Reading a Binder Interface on a DUF3368 Protein

Start with a single phenylalanine on the target's surface. It sits in a loop, close to a second phenylalanine on a neighbouring helix, and together they offer a greasy patch in a region otherwise crowded with charged and polar side chains. What should a small helical protein place against such a patch, and what should it place around it?

The target is a DUF3368 domain-containing protein from Thermoprotei, and the sequence shown may be one domain of it. The binder is a minibinder of 63 residues. Every structure here is a model, and every verdict comes from computed predictions about the interface, not from a measured affinity. Whether any of these designs really binds is unknown.

Target sequence: MRRSRSFKGSYILVFDTSTLIILMELDILDYLRKSIERSLIDIVIPNGVREELRRGGREINLPYTDVDINEKDLEGINDIPRSLGRGEFEAIATAYIWREHSNIIVVSDDKKARSTCERLNLNCFGTLGLLEFLKKNKVITKEEAISILNKIPETSLYIKRDLLNMTREKILHQ
Starting binder sequence: NRYEKYQRALREIAKRVDDLEEGEKEVEKYLKKEGLSPSEADFLSIVMVGRIDQLLDEREEKR

Folding the sequences together gives this model.
Amino acid sequence: MRRSRSFKGSYILVFDTSTLIILMELDILDYLRKSIERSLIDIVIPNGVREELRRGGREINLPYTDVDINEKDLEGINDIPRSLGRGEFEAIATAYIWREHSNIIVVSDDKKARSTCERLNLNCFGTLGLLEFLKKNKVITKEEAISILNKIPETSLYIKRDLLNMTREKILHQ
Amino acid sequence: NRYEKYQRALREIAKRVDDLEEGEKEVEKYLKKEGLSPSEADFLSIVMVGRIDQLLDEREEKR
Repeated sequence: MRRSRSFKGSYILVFDTSTLIILMELDILDYLRKSIERSLIDIVIPNGVREELRRGGREINLPYTDVDINEKDLEGINDIPRSLGRGEFEAIATAYIWREHSNIIVVSDDKKARSTCERLNLNCFGTLGLLEFLKKNKVITKEEAISILNKIPETSLYIKRDLLNMTREKILHQ
Repeated sequence: NRYEKYQRALREIAKRVDDLEEGEKEVEKYLKKEGLSPSEADFLSIVMVGRIDQLLDEREEKR
């Protein structure tokens, strides 16, 4: 039903719950606010993601589009695994329903969610990809990006060391 | 579909590279030929490189 929704941002970011929690742990939601103010991004939070955050005592204090996905919206969508968490499922379903927007991205660190996005021809990146995106769009400086990278091992997000090192080197040499 | 082309390209790159650094170089070479704006190329590079990383991890896990 919501296929005709217009957006102001150059990119539309659809989040799952666990990635939003990681971004809160990294204390970078203010950079997302800055990105919204510049019309670089719009943020989409499915109803299931918002409810999961609220249950955990968390609230997103950013302008976002709220999406409620019903059974009719899911007609013809057979390739999203039911074993995914609700937030991941709804983020992928939202991006699929709005896939006419070539600038829509699922933001998820879950490997199964990311593999599902590939099979459905949906753009997806995780926390590291978002960090590189903010740096390349000059939302954060090189120093800010490195500071955020150094905090990742203190979060619930597990990223292997060589990937962190490669990302650090990539940022340092931009 | 436009994303199908990029998904095929990233799979082919992942098959022929040994590590992610090599994969990133191949993605950049591929995208230079696509006539994309700098911002579009940067965005797609981030998406494709992240996917190649996951595909390489999956290949290692099957061993």

The phenylalanine we began with is the target's F125, and its partner is F133. In the starting model, the binder's third helix covers them: F43 packs against the target's Y11, I105, N123, F125 and F133, while I46 packs against F125, G129, E132 and F133. Around this core lie charge pairs. The binder's D42 meets the target's K136, D53 and D57 meet K160, E61 meets K111, E24 on helix 2 meets K170, and R11 on helix 1 meets E118. Now let us change residues one at a time, each time starting from the working design, and ask what the predictions say.

1. Take D42, on the binder's helix 3, which packs on the target's K136 and forms a salt bridge with it. Might the D42W variant be expected to bind the target more poorly? Yes, much poorer binding is predicted, and the working design stays as it is. The model finds no dependable placement for W42, so there are no new contacts to read. A likely reason is that tryptophan, being neutral, cannot replace the charge pair with K136.

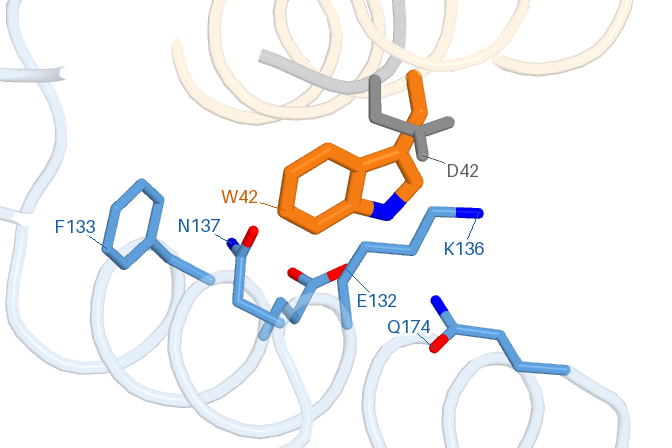
Close-up of D42W, with the old side chain in gray, the new one in orange, and the target's E132, F133, K136, N137 and Q174 in blue. Dashes in these pictures mark polar contacts in a single prediction; only those that persist from model to model count as bonds in the text.

2. Further along helix 3, Q54 makes hydrogen bonds to the target's R114 and S115 and to the backbone of K111, and it also packs on R114. Where does the Q54F variant land relative to the working design? Below it, by prediction, so the substitution is dropped. F54 packs on K111, R114 and S115, but its hydrogen bonds are gone, and elsewhere the binder's F43 no longer packs on F125. Phenylalanine's side chain cannot hydrogen-bond as glutamine's does, which probably contributes.

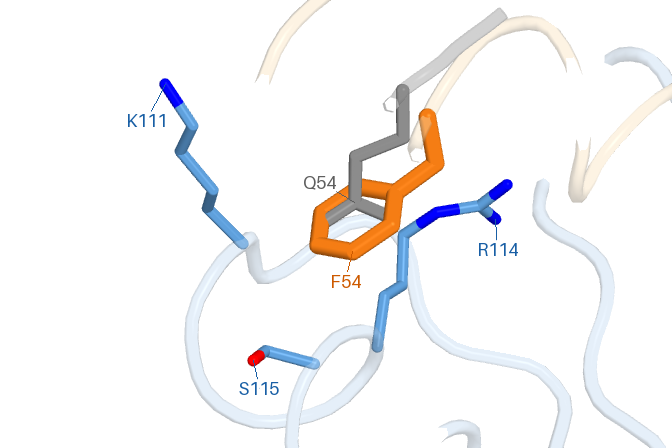
Close-up of Q54F, with the target's K111, R114 and S115.

3. Now the greasy core. I46 packs on the target's F125, G129, E132 and F133. True or false: with I46E, the binder is no longer predicted to bind as well as the working design? True, and the predicted drop is large, so isoleucine stays. No trustworthy position emerges for E46. The likely trouble is a negative charge placed where an oily side chain had met two phenylalanines.

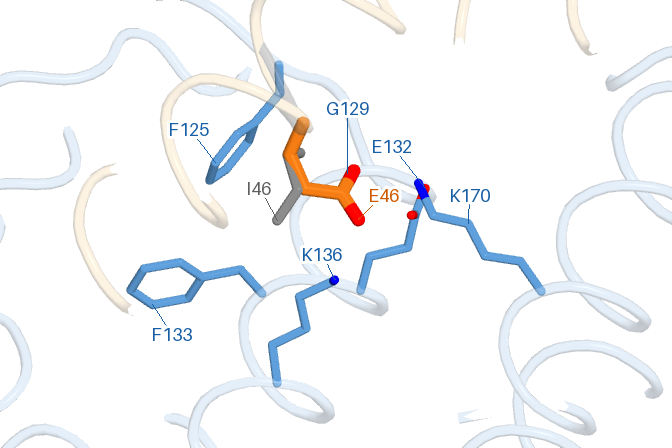
Close-up of I46E, laid onto the earlier design's pose, with the target's F125, G129, E132, F133, K136 and K170.

4. If charge is the question at position 46, what about a side chain that is oily but larger? The old residue and its contacts are the same as before: I46 against F125, G129, E132 and F133. Is the I46F variant worth synthesizing if my goal is a tighter predicted fit to the target? No, far weaker binding is predicted, and the working design is unchanged. Again the model cannot settle the new residue. Since phenylalanine is nonpolar too, its greater size is the likelier problem.

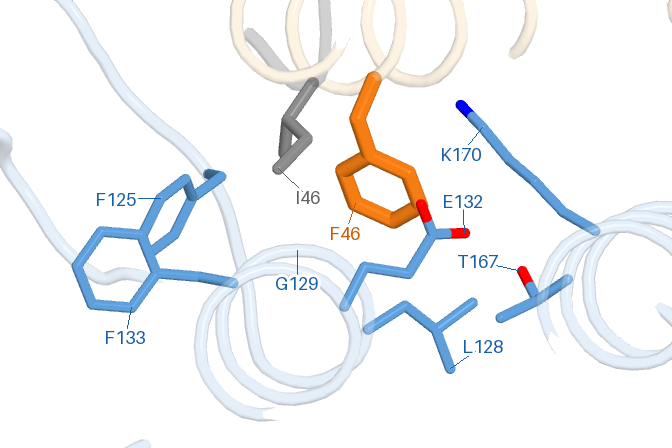
Close-up of I46F, with the target's F125, L128, G129, E132, F133, T167 and K170.

5. E40 lies near the start of helix 3 and makes only a glancing contact with the target's Y11. Might the E40L variant be expected to bind the target more poorly? Yes, and much more poorly, according to the prediction; glutamate is kept. L40 has no reliable placement in the model. So slight a contact does not explain so large a fall, and the cause is best left open.

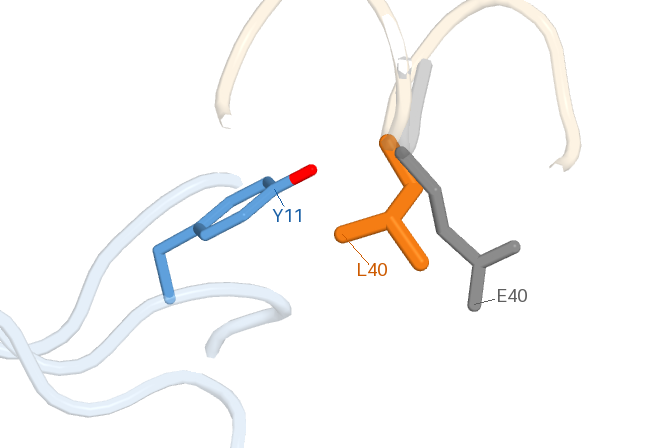
Close-up of E40L, laid onto the earlier design's pose, with the target's Y11.

6. On helix 2, E24 packs on the target's M166 and K170 and forms a salt bridge with K170. Where does the E24I variant land relative to the working design? Far below it in predicted binding, so it goes no further. I24 still packs on M166, but K170 is lost. Elsewhere the binder's L20 gains L163, E21 gains M166, and D57 gains a salt bridge with K111, while Y3 loses S102 and F43 loses both F125 and F133. Isoleucine has no charge to offer K170, which may be part of the cost.

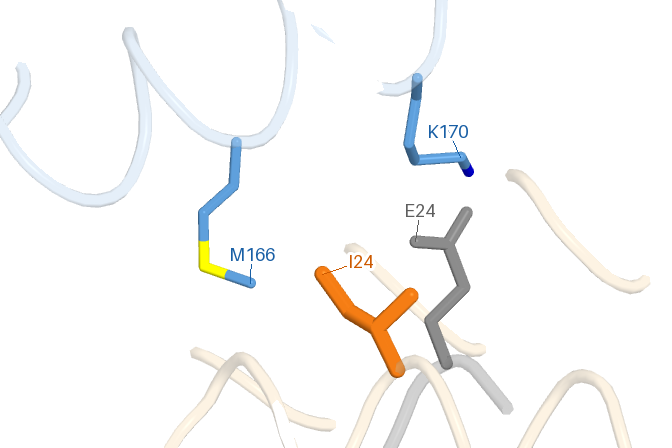
Close-up of E24I, with the target's M166 and K170.

7. L10 sits on helix 1 and makes no lasting contact with the target. True or false: with L10A, the binder is no longer expected to bind as well as the working design? False; it is predicted to bind better, and L10A is carried forward into the working design. Yet A10 has no lasting contact either, and two hydrogen bonds disappear elsewhere: Y3 to the backbone of S102, and Q54 to the backbone of K111. The contacts do not account for the gain.

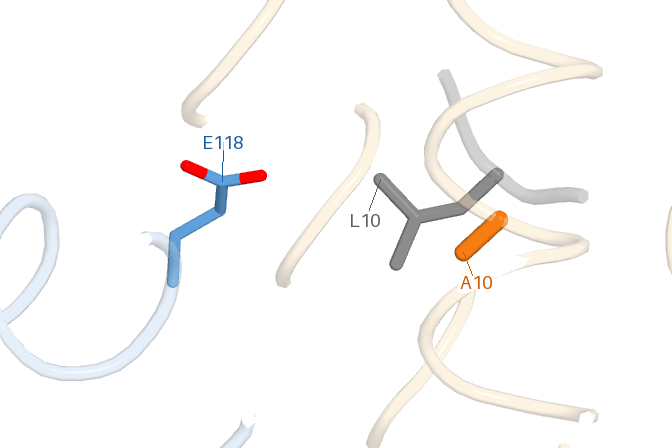
Close-up of L10A, with the target's E118.

8. With alanine now at position 10, look at D57, near the end of helix 3, where it forms a salt bridge with the target's K160. Is the D57V variant worth synthesizing if my goal is stronger predicted binding? No, weaker binding is predicted, so aspartate remains. V57 only grazes K111, although the binder's R51 picks up a hydrogen bond to the backbone of E118. The plain inference is that valine, uncharged, cannot pair with a lysine.

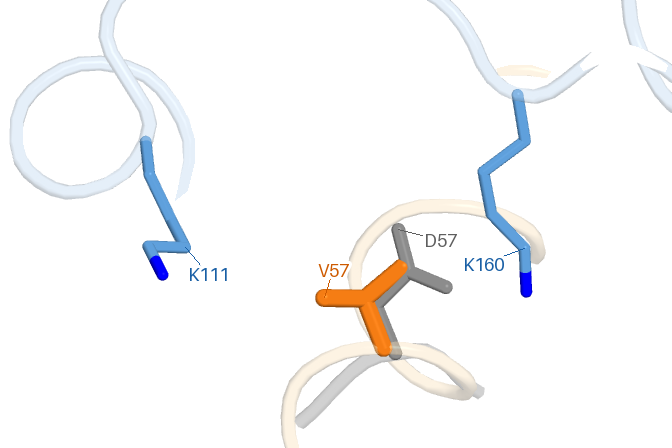
Close-up of D57V, with the target's K111 and K160.

9. R51, in the middle of helix 3, packs on the target's E118 and hydrogen-bonds to the backbone of L122. Might the R51Y variant be expected to bind the target more poorly? No; predicted binding is about the same, and the working design keeps its arginine. Y51 packs on C117, E118 and C124 and hydrogen-bonds to the backbones of L122 and C124. The binder's R11 now packs on E118, while the backbone of G50 loses its hydrogen bond to R114. Tyrosine is both aromatic and polar, so it can plausibly do a comparable job here.

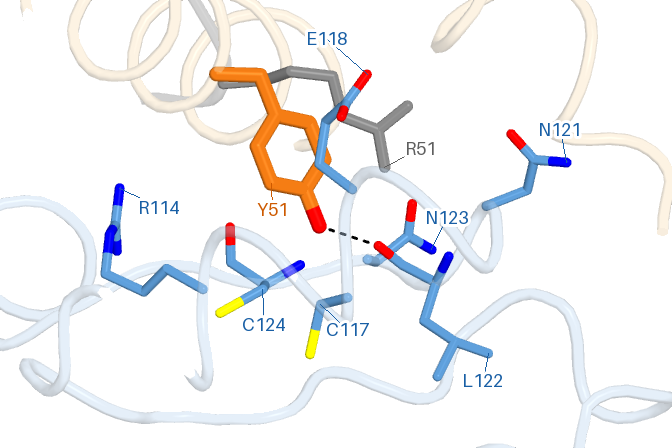
Close-up of R51Y, with the target's R114, C117, E118, N121, L122, N123 and C124.

10. Back to I46, which in the current model packs on the target's K136 as well as F125, G129, E132 and F133. Where does the I46V variant land relative to the working design? Far below it, the prediction says, and isoleucine is retained. V46 keeps its packing on F125, G129, E132 and K136 but loses F133. Valine is slightly smaller, so it probably fills the space less well, though one missing contact seems modest beside so large a drop.

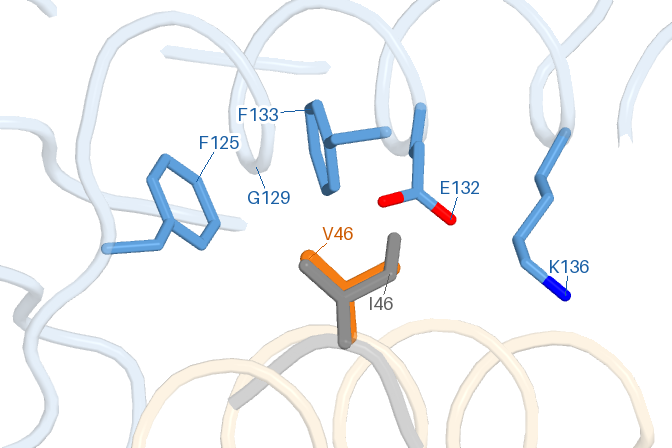
Close-up of I46V, with the target's F125, G129, E132, F133 and K136.

11. D42 comes round again, this time with A10 in the background. It still packs on the target's K136 and forms a salt bridge with it. True or false: with D42W, the binder is no longer predicted to bind as well as the working design? True; much weaker binding is expected, and aspartate stays. Once more the model gives W42 no dependable position. The change at position 10 has not made tryptophan acceptable, and the lost charge pair remains a likely reason.

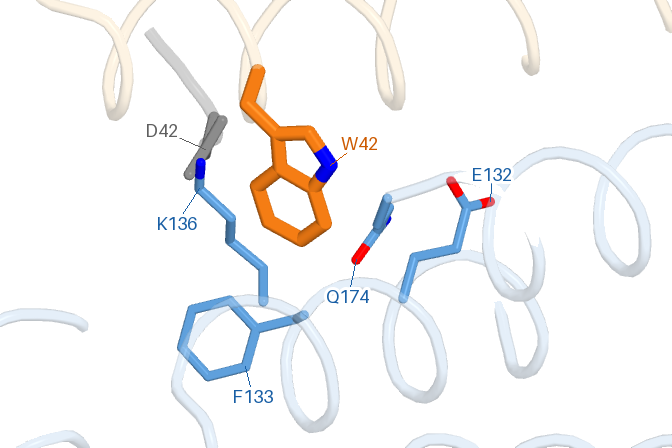
Close-up of D42W in the later background, with the target's E132, F133, K136 and Q174.

12. V47, next to I46 on helix 3, packs on the target's N123. Is the V47Y variant worth synthesizing if my goal is a better predicted binder? No, it is expected to bind far more weakly, and valine is kept. The model offers no convincing placement for Y47. Tyrosine is much larger than valine, and the likeliest reading is that there is too little room for it.

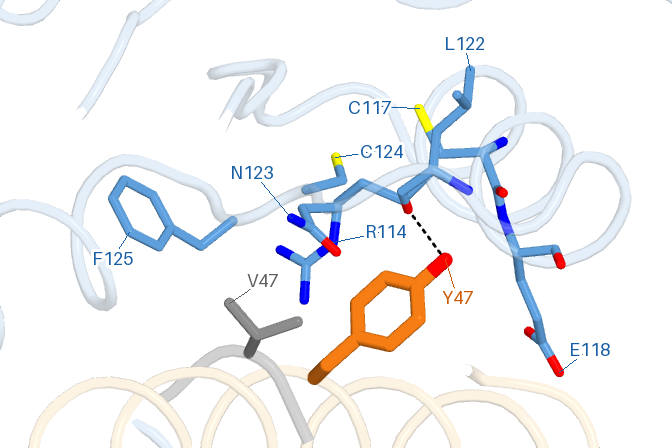
Close-up of V47Y, with the target's R114, C117, E118, L122, N123, C124 and F125.

13. R2 lies in the loop before helix 1 and only brushes the target's S102. Might the R2S variant be expected to bind the target more poorly? No; binding is predicted to be similar, and the working design is left alone. S2 has no lasting contact with the target. The arginine was contributing little that the model can see, so little is probably lost with it.

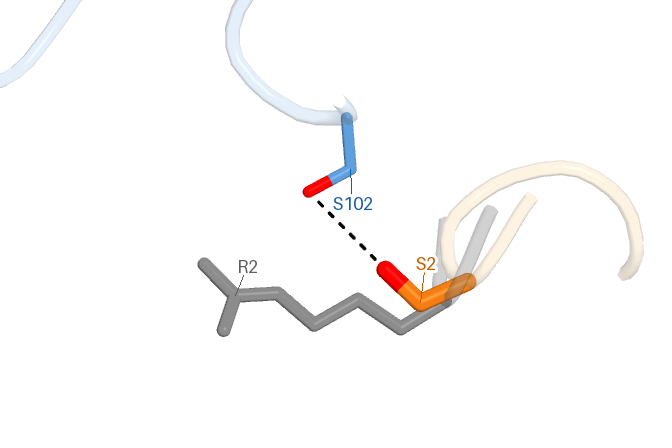
Close-up of R2S, with the target's S102.

14. Q7, on helix 1, hydrogen-bonds to the target's N123 in the current model. Where does the Q7K variant land relative to the working design? Far below it in predicted binding, so glutamine stays. K7 packs on N121 and hydrogen-bonds to its backbone, and the binder's R51 gains a salt bridge with E118, while V47 loses its packing on N123. Lysine brings a positive charge in place of a neutral amide, but these contacts do not explain a fall of this size.

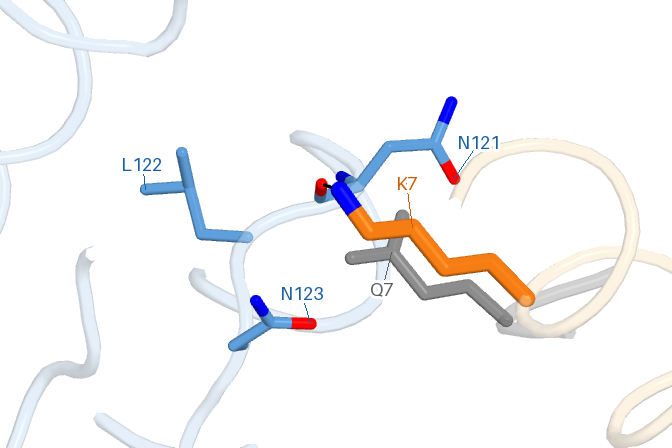
Close-up of Q7K, with the target's N121, L122 and N123.

15. V49 is on helix 3 but makes no lasting contact with the target. True or false: with V49Y, the binder is no longer expected to bind as well as the working design? False; it is predicted to bind about as well, and valine is kept. Y49 packs on K170, and the binder's S45 gains a hydrogen bond to K136, but E24 loses its packing on M166. Gains and losses may roughly cancel.

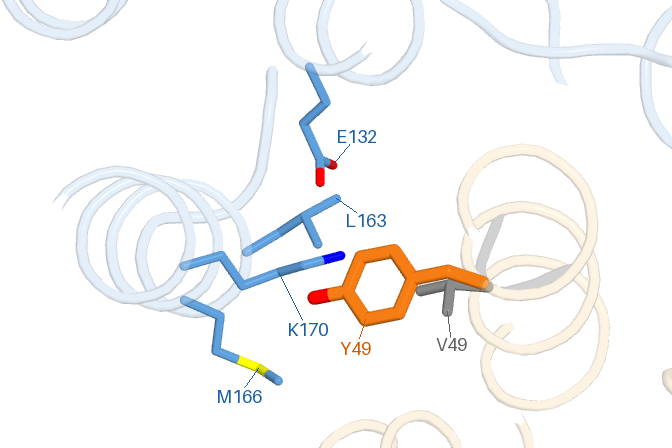
Close-up of V49Y, with the target's E132, L163, M166 and K170.

16. Q54 also returns in the later background, where it packs on the target's R114 and no longer shows the hydrogen bonds it had at the start. Is the Q54F variant worth synthesizing if my goal is stronger predicted binding? Probably not; predicted binding looks unchanged, and glutamine stays. F54 packs on R114 and S115, and the binder's R51 gains a salt bridge with E118. This time the glutamine had no hydrogen bonds to give up, which may be why the same substitution costs less than it did before.

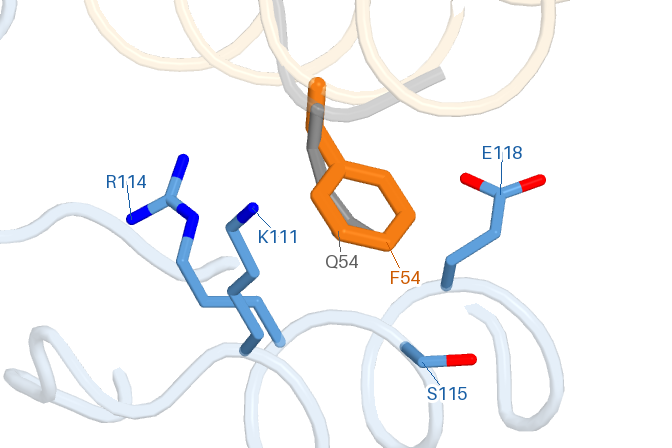
Close-up of Q54F in the later background, with the target's K111, R114, S115 and E118.

17. Position 49 can also be made smaller. V49 still has no lasting contact with the target. Might the V49A variant be expected to bind the target more poorly? No; binding is predicted to be similar, and the working design does not change. A49 makes no lasting contact either. With nothing touching the target before or after, an unchanged prediction is unsurprising.

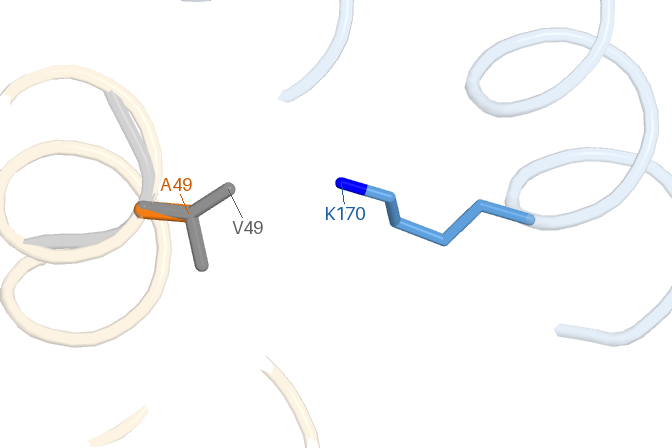
Close-up of V49A, with the target's K170.

18. L55, on helix 3, packs on the target's E118. Where does the L55I variant land relative to the working design? On par, as far as the prediction can tell, and leucine is retained. I55 has no lasting contact with the target. The two side chains are equally large and equally oily, and the contact with E118 was probably worth little.

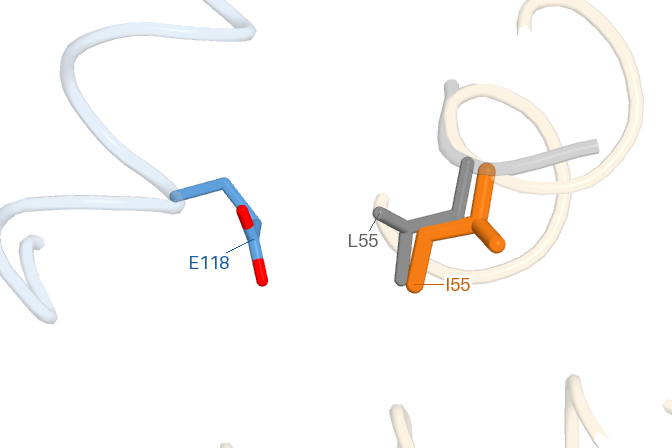
Close-up of L55I, with the target's E118.

19. Return to Q7 on helix 1, with its hydrogen bond to the target's N123. True or false: with Q7N, the binder is no longer predicted to bind as well as the working design? False; it is expected to bind better, and Q7N is carried forward. N7 hydrogen-bonds to N121 and to the backbone of E118, and elsewhere the binder's Y3 gains a hydrogen bond to N103. Asparagine keeps the amide on a shorter side chain, which seems to suit this polar stretch.

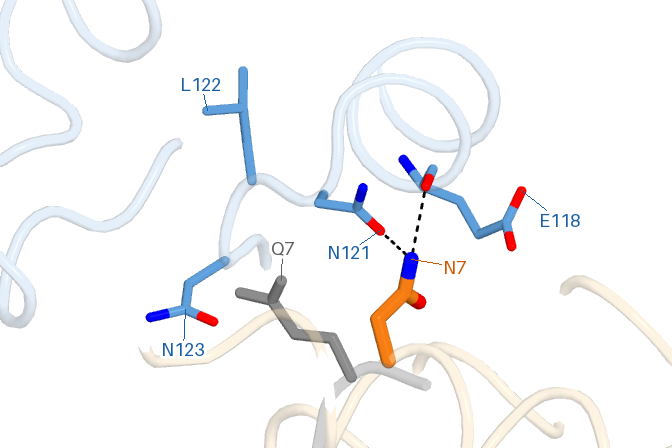
Close-up of Q7N, with the target's E118, N121, L122 and N123.

The best design by prediction, then, is the starting one with two substitutions, L10A and Q7N. It is predicted to bind far better than the start, and the model is confident of its interface.

Final binder sequence: NRYEKYNRAAREIAKRVDDLEEGEKEVEKYLKKEGLSPSEADFLSIVMVGRIDQLLDEREEKR

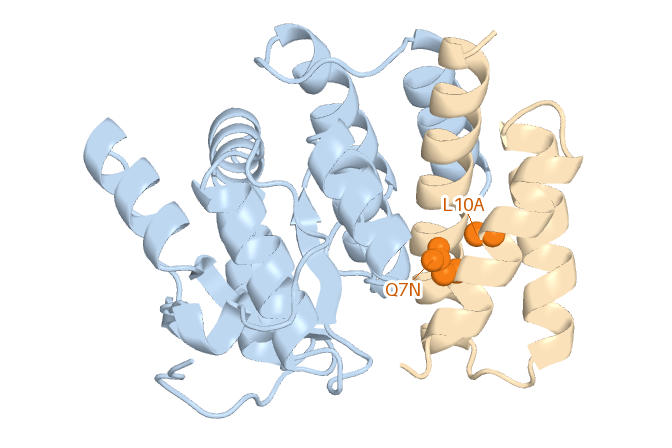
The whole final complex, with the target in pale blue, the binder in pale orange, and the side chains that differ from the start as orange spheres.

What does this target want from a binder? The predictions favor an oily core on helix 3, set against the target's F125 and F133. Position 46 is the most closely tested part of it. Glutamate, phenylalanine and valine are all predicted to fare far worse there than isoleucine, so the site seems to want a nonpolar side chain of just that size. F43 shares this patch and was never changed, so its importance is inferred from its contacts alone. Position 47, beside them, favors a small side chain over tyrosine.

Around the core, the predictions favor acidic side chains facing the target's lysines: D42 toward K136, E24 toward K170, and D57 toward K160. Each lost ground when replaced by an uncharged residue. Tryptophan at 42 also adds bulk, however, so charge and size are not separated there. D53 and E61 make similar pairs with K160 and K111 but were not tested.

On helix 1, position 7 faces the target's polar loop around N121 and N123. A short amide is favored there: asparagine is predicted to do better than glutamine, and lysine much worse. R11, which pairs with E118, is untested but worth keeping.

Other positions look more forgiving. Position 49 accepts tyrosine or alanine, 51 accepts tyrosine, 55 accepts isoleucine, and 2 accepts serine, all without a predicted gain. Position 54 depends on its background: phenylalanine cost something in the starting design and nothing clear after L10A.

What should be avoided? By these predictions, charge or a change of size at 46, bulk at 47, lysine at 7, and the loss of an acid that faces a lysine. Two results also call for modesty. L10A is predicted to help and E40L to hurt badly, yet neither is explained by contacts with the target. A residue that hardly touches the target can still matter to the prediction.